Mutating a nanobody against a Kangiellaceae peptidyl-prolyl cis-trans isomerase

The target is a peptidyl-prolyl cis-trans isomerase from Kangiellaceae, possibly a single domain of it: MPLPKLLTLKTTQGDIVIRLFEDTPYTAANFIKLAQQGFYDKSYFHRVIPNFVAQGGGRFGDGSGSVGYSIREELNQRSHRYGTIGMATSGKDTGGGQFFINLAPNLHLDSNYTIFAEVIAGMEVALKLKQNDQVLVVEIN

The starting nanobody, numbered sequentially like the target, is: QVQLVESGGGLVQAGGSLRLSCAASGSIASAILAGWYRQAPGKQRELVAAILFNGSIYYADSVKGRFTLSRDNAKNTVYLQMNSLKPEDTAVYYCNVDLKIQYWGQGTQVTVSS

Predicted complex (target, then binder):
Amino acid sequence: MPLPKLLTLKTTQGDIVIRLFEDTPYTAANFIKLAQQGFYDKSYFHRVIPNFVAQGGGRFGDGSGSVGYSIREELNQRSHRYGTIGMATSGKDTGGGQFFINLAPNLHLDSNYTIFAEVIAGMEVALKLKQNDQVLVVEIN
Amino acid sequence: QVQLVESGGGLVQAGGSLRLSCAASGSIASAILAGWYRQAPGKQRELVAAILFNGSIYYADSVKGRFTLSRDNAKNTVYLQMNSLKPEDTAVYYCNVDLKIQYWGQGTQVTVSS
């Protein structure tokens, strides 16, 4: 069983500390791998809607810039509650590098998007994110 | 599976108005999000306006009070009424509908001359 991992998203608005869930090991491993490869360095939050989500992980600010592969959804019994982090998709099993932070309870997304992490510190930073803010780097703790 | 066709773009003088339409080939009533992005030359694409699943509407600060987003579920169409247009509104406007699958239109050009 892989150990839970703490990562720090260092953003243009400050630091957000997240905890990866053990029940989504492929999604968590993919996120760590992309972070280690610098995929998220200077990536953009291209869709930020107050009281909904802050979505990032796009290389080009327009939501483009894929990883060139997809990963399987790891649906679980968790709910898209405030401060949870889901894997963005464009249909079934199309997850890659993009993720979204739930800025409110978004229970209508349950069973449709993998929930692979949660914010454990810096939620106030997440609430300040605006379109085209960036993840400067992801630090693995 | 869902096709989005934008229309209503064109050339207009500053202060003028345009109404963009996005006709979907299927139902958009249950969309998580439906709305419009725009991309000016040399700029990043930005979200302009969106209707969320619960009917609330988001507008970017740069367009609040000038643009109005609406939806006609009977016609599966999303509209963006753009008033008091400025040269900085010049961009390609893209319809976006999120039905878990994200659908995009091919874009319609809006050019605002001074």

All structures and binding effects here are model predictions, and experiments might show something different.

1. The nanobody's Ile32, in CDR1, rests against target Phe52, Leu109 and Tyr113, while its Ile101, in CDR3, meets target Ser90 and Gly91. What happens when both become rings in Ile32Trp/Ile101His? The modelled interaction gets much weaker, and the mutant has no reliable placement on the target. Either ring may be a poor fit, but their effects cannot be separated.

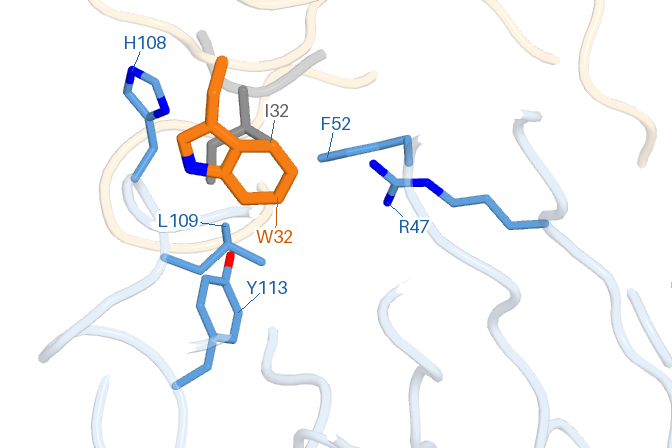
Ile32Trp near target Phe52, Leu109 and Tyr113, with the old side chain in gray, the new one in orange and target residues in blue. In every panel, a dashed line is a polar contact in that particular model; the text counts only contacts that most of the models share.

2. The nanobody's Leu52, in CDR2, lies against target Ile49 and Phe52. How does Leu52Phe/Ile101Glu fare, enlarging that residue and charging the one beside target Ser90 and Gly91? It brings a large predicted loss, with no dependable binding position. The ring could crowd its neighbours, or the glutamate could lose water without finding a partner. The starting design remains the incumbent.

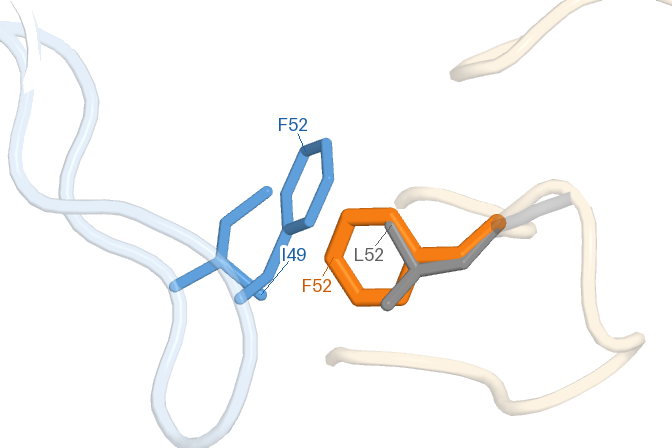
Leu52Phe beside target Ile49 and Phe52, with the mutant laid onto the earlier design's pose.

3. Next to Leu52 and its contacts with target Ile49 and Phe52, the nanobody's Phe53 touches target His108. What does Leu52Ile/Phe53Tyr do by moving a branch point and adding a hydroxyl? The modelled interaction gets stronger. Ile52 keeps the leucine's partners, while Tyr53 reaches target Phe52 as well as His108. A closer fit around target Phe52 may be the reason, though neither mutation can be credited alone. Both carry forward in the new incumbent.

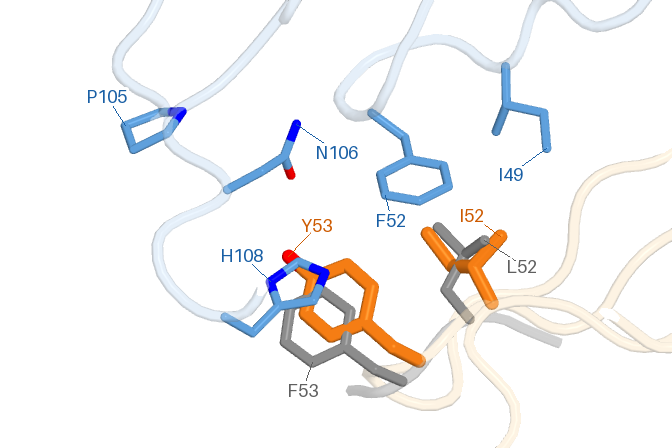
Leu52Ile/Phe53Tyr with target Ile49, Phe52, Pro105, Asn106 and His108.

4. In CDR3, Lys100 forms a salt bridge with target Glu73, hydrogen-bonds to the backbone of target Asn112, and lies along Asn112 and Tyr113. What follows when Lys100Gly removes its side chain? The predicted loss is large, and the nanobody no longer settles into a credible position. With the rest of the loop as it stands, the lysine seems to supply anchoring that nothing replaces.

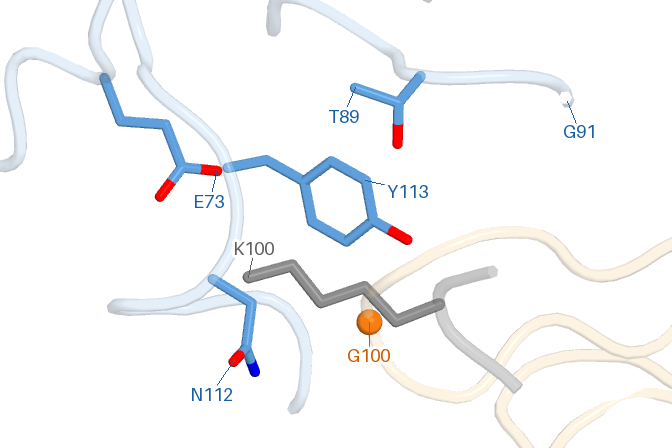
Lys100Gly among target Glu73, Thr89, Gly91, Asn112 and Tyr113.

5. Further along CDR3, Gln102 only grazes target Arg47 and Ser90. What is the effect of Lys100Gly/Gln102Leu, which makes that residue hydrophobic while removing the lysine's links to target Glu73, Asn112 and Tyr113? The modelled interaction gets far weaker than the incumbent's, and the placement is uncertain. Lys100Gly does this by itself, so the leucine apparently offers no rescue.

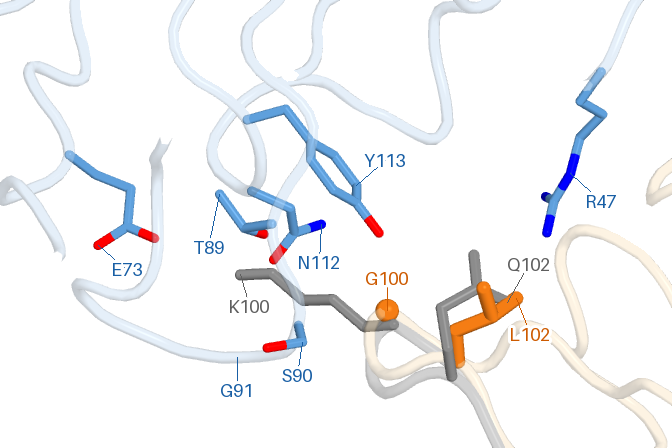
Lys100Gly/Gln102Leu with target Arg47, Glu73, Ser90, Asn112 and Tyr113.

6. The nanobody's Leu33, in CDR1, leans on target Arg47. Does it matter if Leu33Ile rearranges the same atoms? Predicted binding is essentially unchanged. Ile33 keeps the Arg47 contact and also touches target Phe52, so an added contact need not bring a benefit. The two similar hydrophobic side chains seem interchangeable here, and the incumbent keeps its leucine.

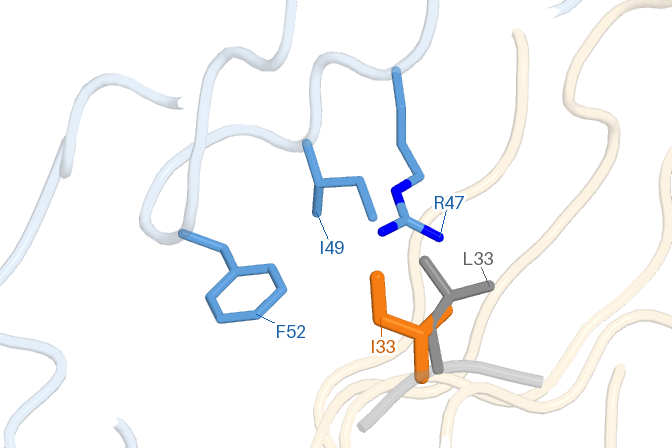
Leu33Ile beside target Arg47, Ile49 and Phe52.

7. What does Gln102Leu do alone, replacing the glutamine that brushes target Arg47 and Ser90? The modelled interaction stays about level. Leu102 hydrogen-bonds to target Ser90 through its backbone, which requires no particular side chain. In this arrangement the position probably lies too far out for its side chain to count for much, and the mutation is left aside.

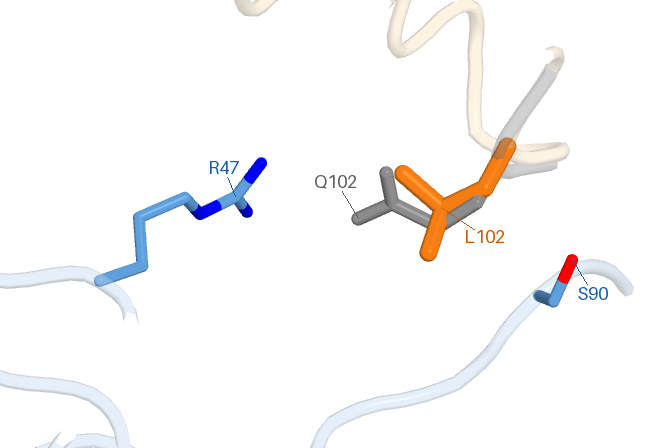
Gln102Leu near target Arg47 and Ser90.

8. How does Ile32Arg fare, putting a long, charged side chain where the nanobody's isoleucine meets target Phe52, Leu109 and Tyr113? The result is a large predicted loss, with no trustworthy arrangement of the complex. This largely hydrophobic patch probably suits a compact nonpolar residue, and would offer a buried positive charge little in return for its lost water.

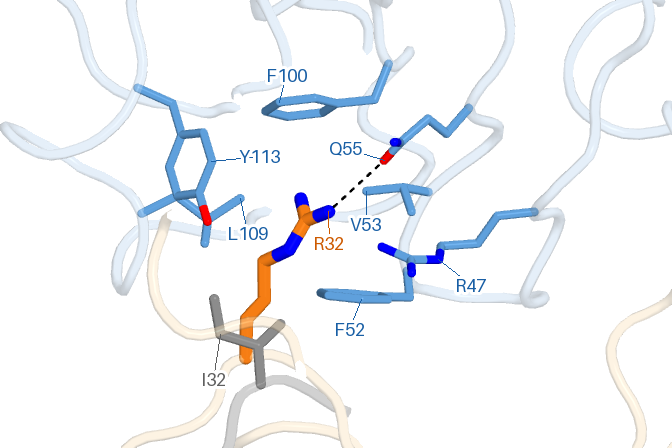
Ile32Arg among target Arg47, Phe52, Gln55, Phe100, Leu109 and Tyr113.

9. Tyr58, in the nanobody's CDR2, rests on target Ile49 and Pro50. What happens when Tyr58Met trades its ring for a flexible chain? The modelled interaction gets much weaker, and no position on the target is well supported. Aromatic rings often stack favorably against proline, and methionine may lack the broad, flat face this spot needs.

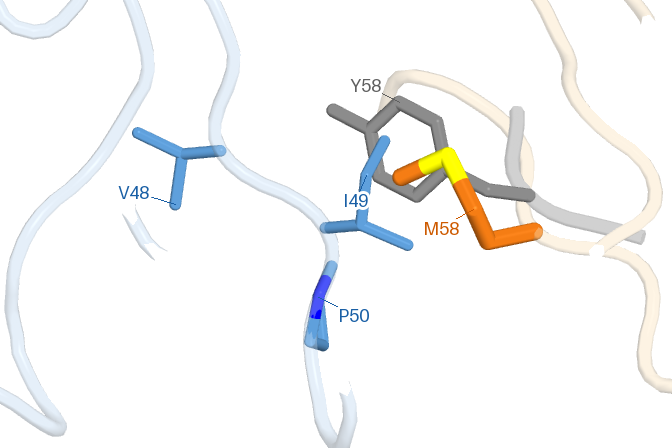
Tyr58Met beside target Val48, Ile49 and Pro50.

10. And if Tyr58Leu replaces that same ring, next to target Ile49 and Pro50, with a branched side chain? Again the predicted loss is large and the placement unreliable. With both methionine and leucine falling short, hydrophobicity alone seems insufficient. Tyrosine's shape is the likelier asset, although a role for its hydroxyl is not excluded. The incumbent keeps Tyr58.

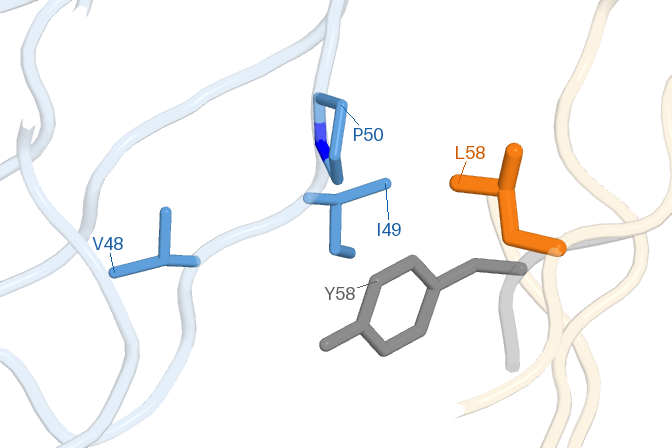
Tyr58Leu beside target Val48, Ile49 and Pro50.

11. Ser56, in CDR2, has no lasting contact with the target. What comes of Ser56Arg/Lys100Gly, which adds a positive charge there and removes the one paired with target Glu73? The modelled interaction gets far weaker, with no convincing binding position. Losing the lysine is enough to account for this, so the mutant says little about Arg56 except that it does not compensate.

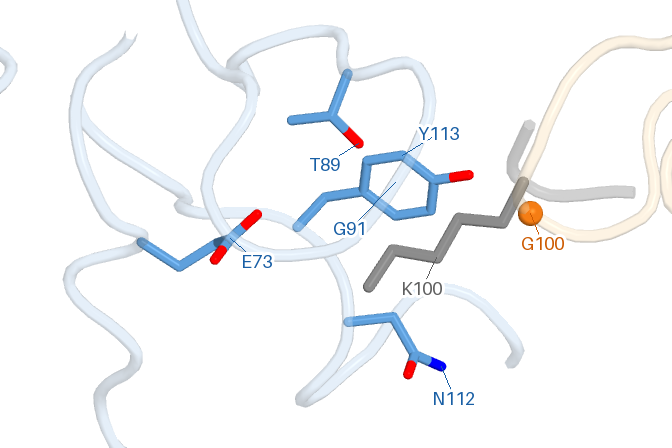
The Lys100Gly site with target Glu73, Thr89, Gly91, Asn112 and Tyr113.

12. What about Leu33Ile/Ser56Arg, changing both the nanobody's leucine against target Arg47 and its unengaged serine? This gives a predicted loss. Ile33 touches target Arg47 and Phe52, Arg56 hydrogen-bonds to the backbone of target Pro50, and the nanobody's Tyr37 gains a hydrogen bond to Arg47. Since Leu33Ile alone is neutral, suspicion falls on the arginine or the pairing, but the added contacts do not explain the loss. Neither mutation is kept.

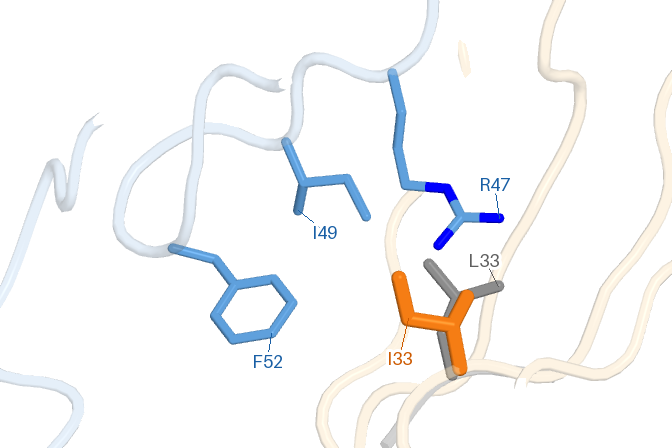
The Leu33Ile site with target Arg47, Ile49 and Phe52.

13. How does an aromatic ring with a polar tip, introduced by Ile32Tyr, compare with isoleucine against target Phe52, Leu109 and Tyr113? The modelled interaction gets weaker. Tyr32 keeps Leu109 and Tyr113, reaches target His108 and hydrogen-bonds to target Asn112, but lets go of Phe52. The larger residue may sit less snugly, in keeping with the results for arginine and the tryptophan-containing mutant. Ile32 stays.

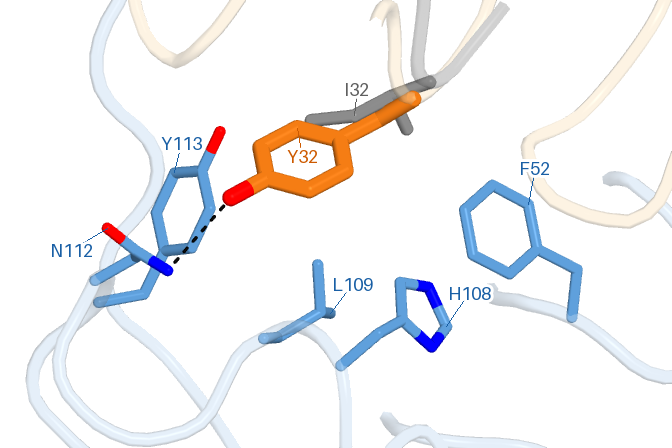
Ile32Tyr among target Phe52, His108, Leu109, Asn112 and Tyr113.

14. The nanobody's Asp98 forms a salt bridge with target Arg47, and its Lys100 forms one with target Glu73 while also engaging Asn112 and Tyr113. What happens when Asp98Gly/Lys100Gly removes both CDR3 side chains? There is a large predicted gain, and the nanobody shifts on the target. The backbone of Gly98 hydrogen-bonds to Arg47, and Gly100 pairs backbone to backbone with target Thr89. In the framework, Tyr37 gains a hydrogen bond to Arg47, while Arg45 turns a simple contact with target Asp62 into a salt bridge and bonds through its backbone to target Gln131. The nanobody's Ile32 leaves target Phe52, and its Ile52 leaves target Ile49. Together, the glycines probably let the loop bend and bring its backbone close to the target. Lys100Gly alone is harmful and Asp98Gly is untested alone, so the credit goes to the pair, which enters the new incumbent.

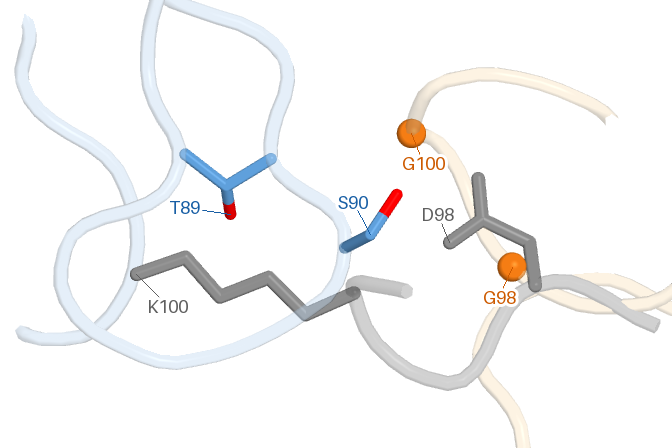
Asp98Gly/Lys100Gly near target Thr89 and Ser90, with the old binder laid onto the new pose.

15. The nanobody's Leu33 now touches both Arg47 and Ile49 of the target. What does Leu33Lys do there? The modelled interaction gets much weaker, and the complex has no reliable arrangement. Lysine would bring a positive charge close to an arginine and a hydrophobic side chain, a likely mismatch where the uncharged leucine and, earlier, isoleucine are accommodated.

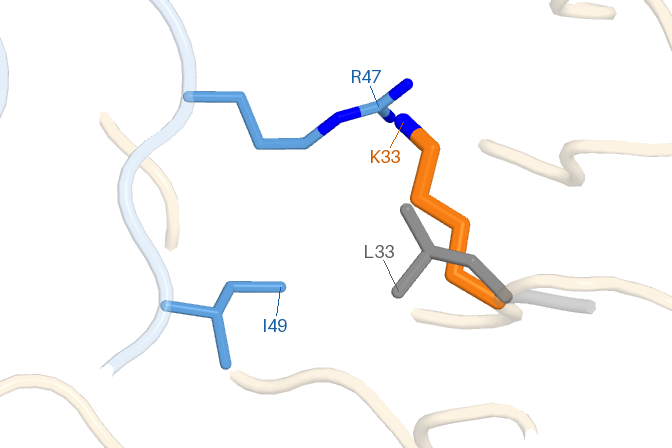
Leu33Lys beside target Arg47 and Ile49, with the mutant laid onto the earlier design's pose.

16. In the shifted complex, the nanobody's Gln102 lies against target Gly63, and their backbones share a hydrogen bond. How does Gln102Leu fare in this setting? It yields a predicted gain and joins the incumbent. Leu102 makes the same contacts, so these do not explain the difference. Perhaps leucine is easier to shield from water now that the position sits against the target. A mutation that is neutral in one arrangement can matter in another.

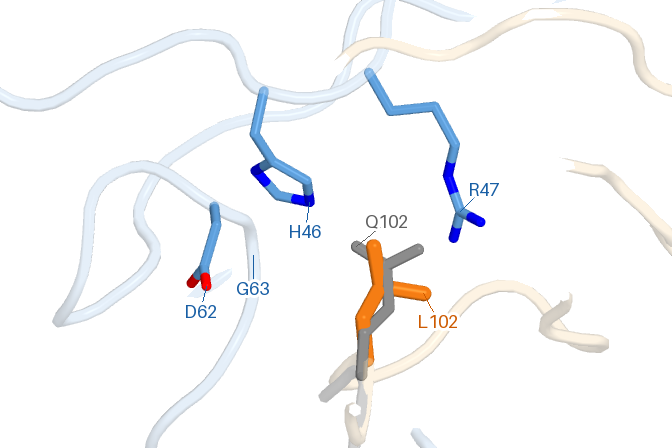
Gln102Leu with target His46, Arg47, Asp62 and Gly63.

17. The nanobody's Gly100 pairs its backbone with that of target Thr89. What happens when Gly100Asp gives it a short, acidic side chain? The predicted loss is large. Asp100 touches target Thr89 and Ser90 and bonds through its backbone to target Arg47, but the Thr89 backbone pairing disappears. The nanobody's Ile101 moves to target Gln98, giving up target Gly65, Ser66 and a hydrogen bond to Ser90, while its Gln44 picks up target Asn132. This loop shape probably leaves little room for a side chain at 100, so the incumbent stands.

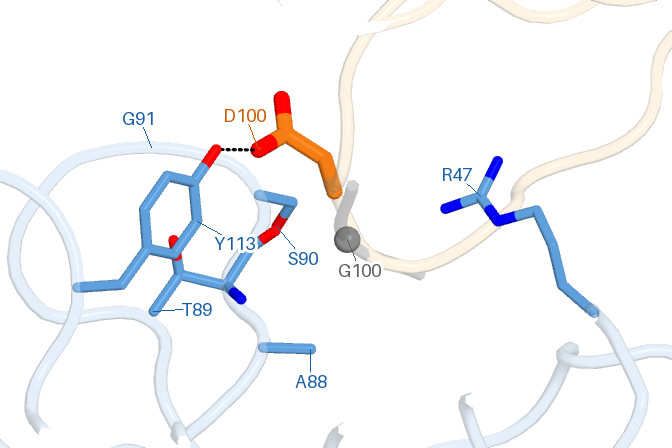
Gly100Asp among target Arg47, Ala88, Thr89, Ser90, Gly91 and Tyr113.

The best design overall is mutant 16, which carries Leu52Ile/Phe53Tyr/Asp98Gly/Lys100Gly/Gln102Leu. Its interface is modelled with confidence and shows a large predicted gain over the start: QVQLVESGGGLVQAGGSLRLSCAASGSIASAILAGWYRQAPGKQRELVAAIIYNGSIYYADSVKGRFTLSRDNAKNTVYLQMNSLKPEDTAVYYCNVGLGILYWGQGTQVTVSS

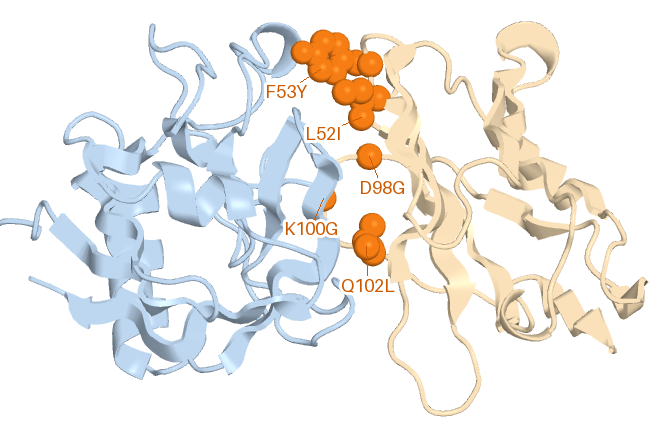
The whole final complex, with the target in pale blue, the nanobody in pale orange and the side chains that differ from the start as orange spheres.

Against this target, the predictions favor a CDR3 that binds largely through its backbone. Glycines at both 98 and 100 bond to target Arg47 and Thr89, and the backbones of Leu99, Ile101 and Leu102 bond to target Gln55, Ser90 and Gly63. The side chain of Leu99 meets target Phe100, Leu109 and Tyr113, that of Ile101 lies along target Ser64 to Ser66, and leucine is preferred to glutamine at 102. The framework adds polar links from Tyr37 to target Arg47 and from Arg45 and Trp104 to target Asp62, while Leu47 rests on target Ile49.

In CDR1 and CDR2, the predictions favor compact hydrophobic residues at 32, against target Leu109, and at 33, against target Arg47 and Ile49. They also favor Ile52 and Tyr53 together around target Phe52 and His108, and tyrosine at 58 over target Ile49 and Pro50. They argue against bulk or positive charge at 32, lysine at 33, aliphatic replacements at 58, removing Lys100 while Asp98 remains, and aspartate at 100 in the glycine-rich loop. Arginine at 56 and histidine or glutamate at 101 are also suspect, although each appears only alongside another mutation.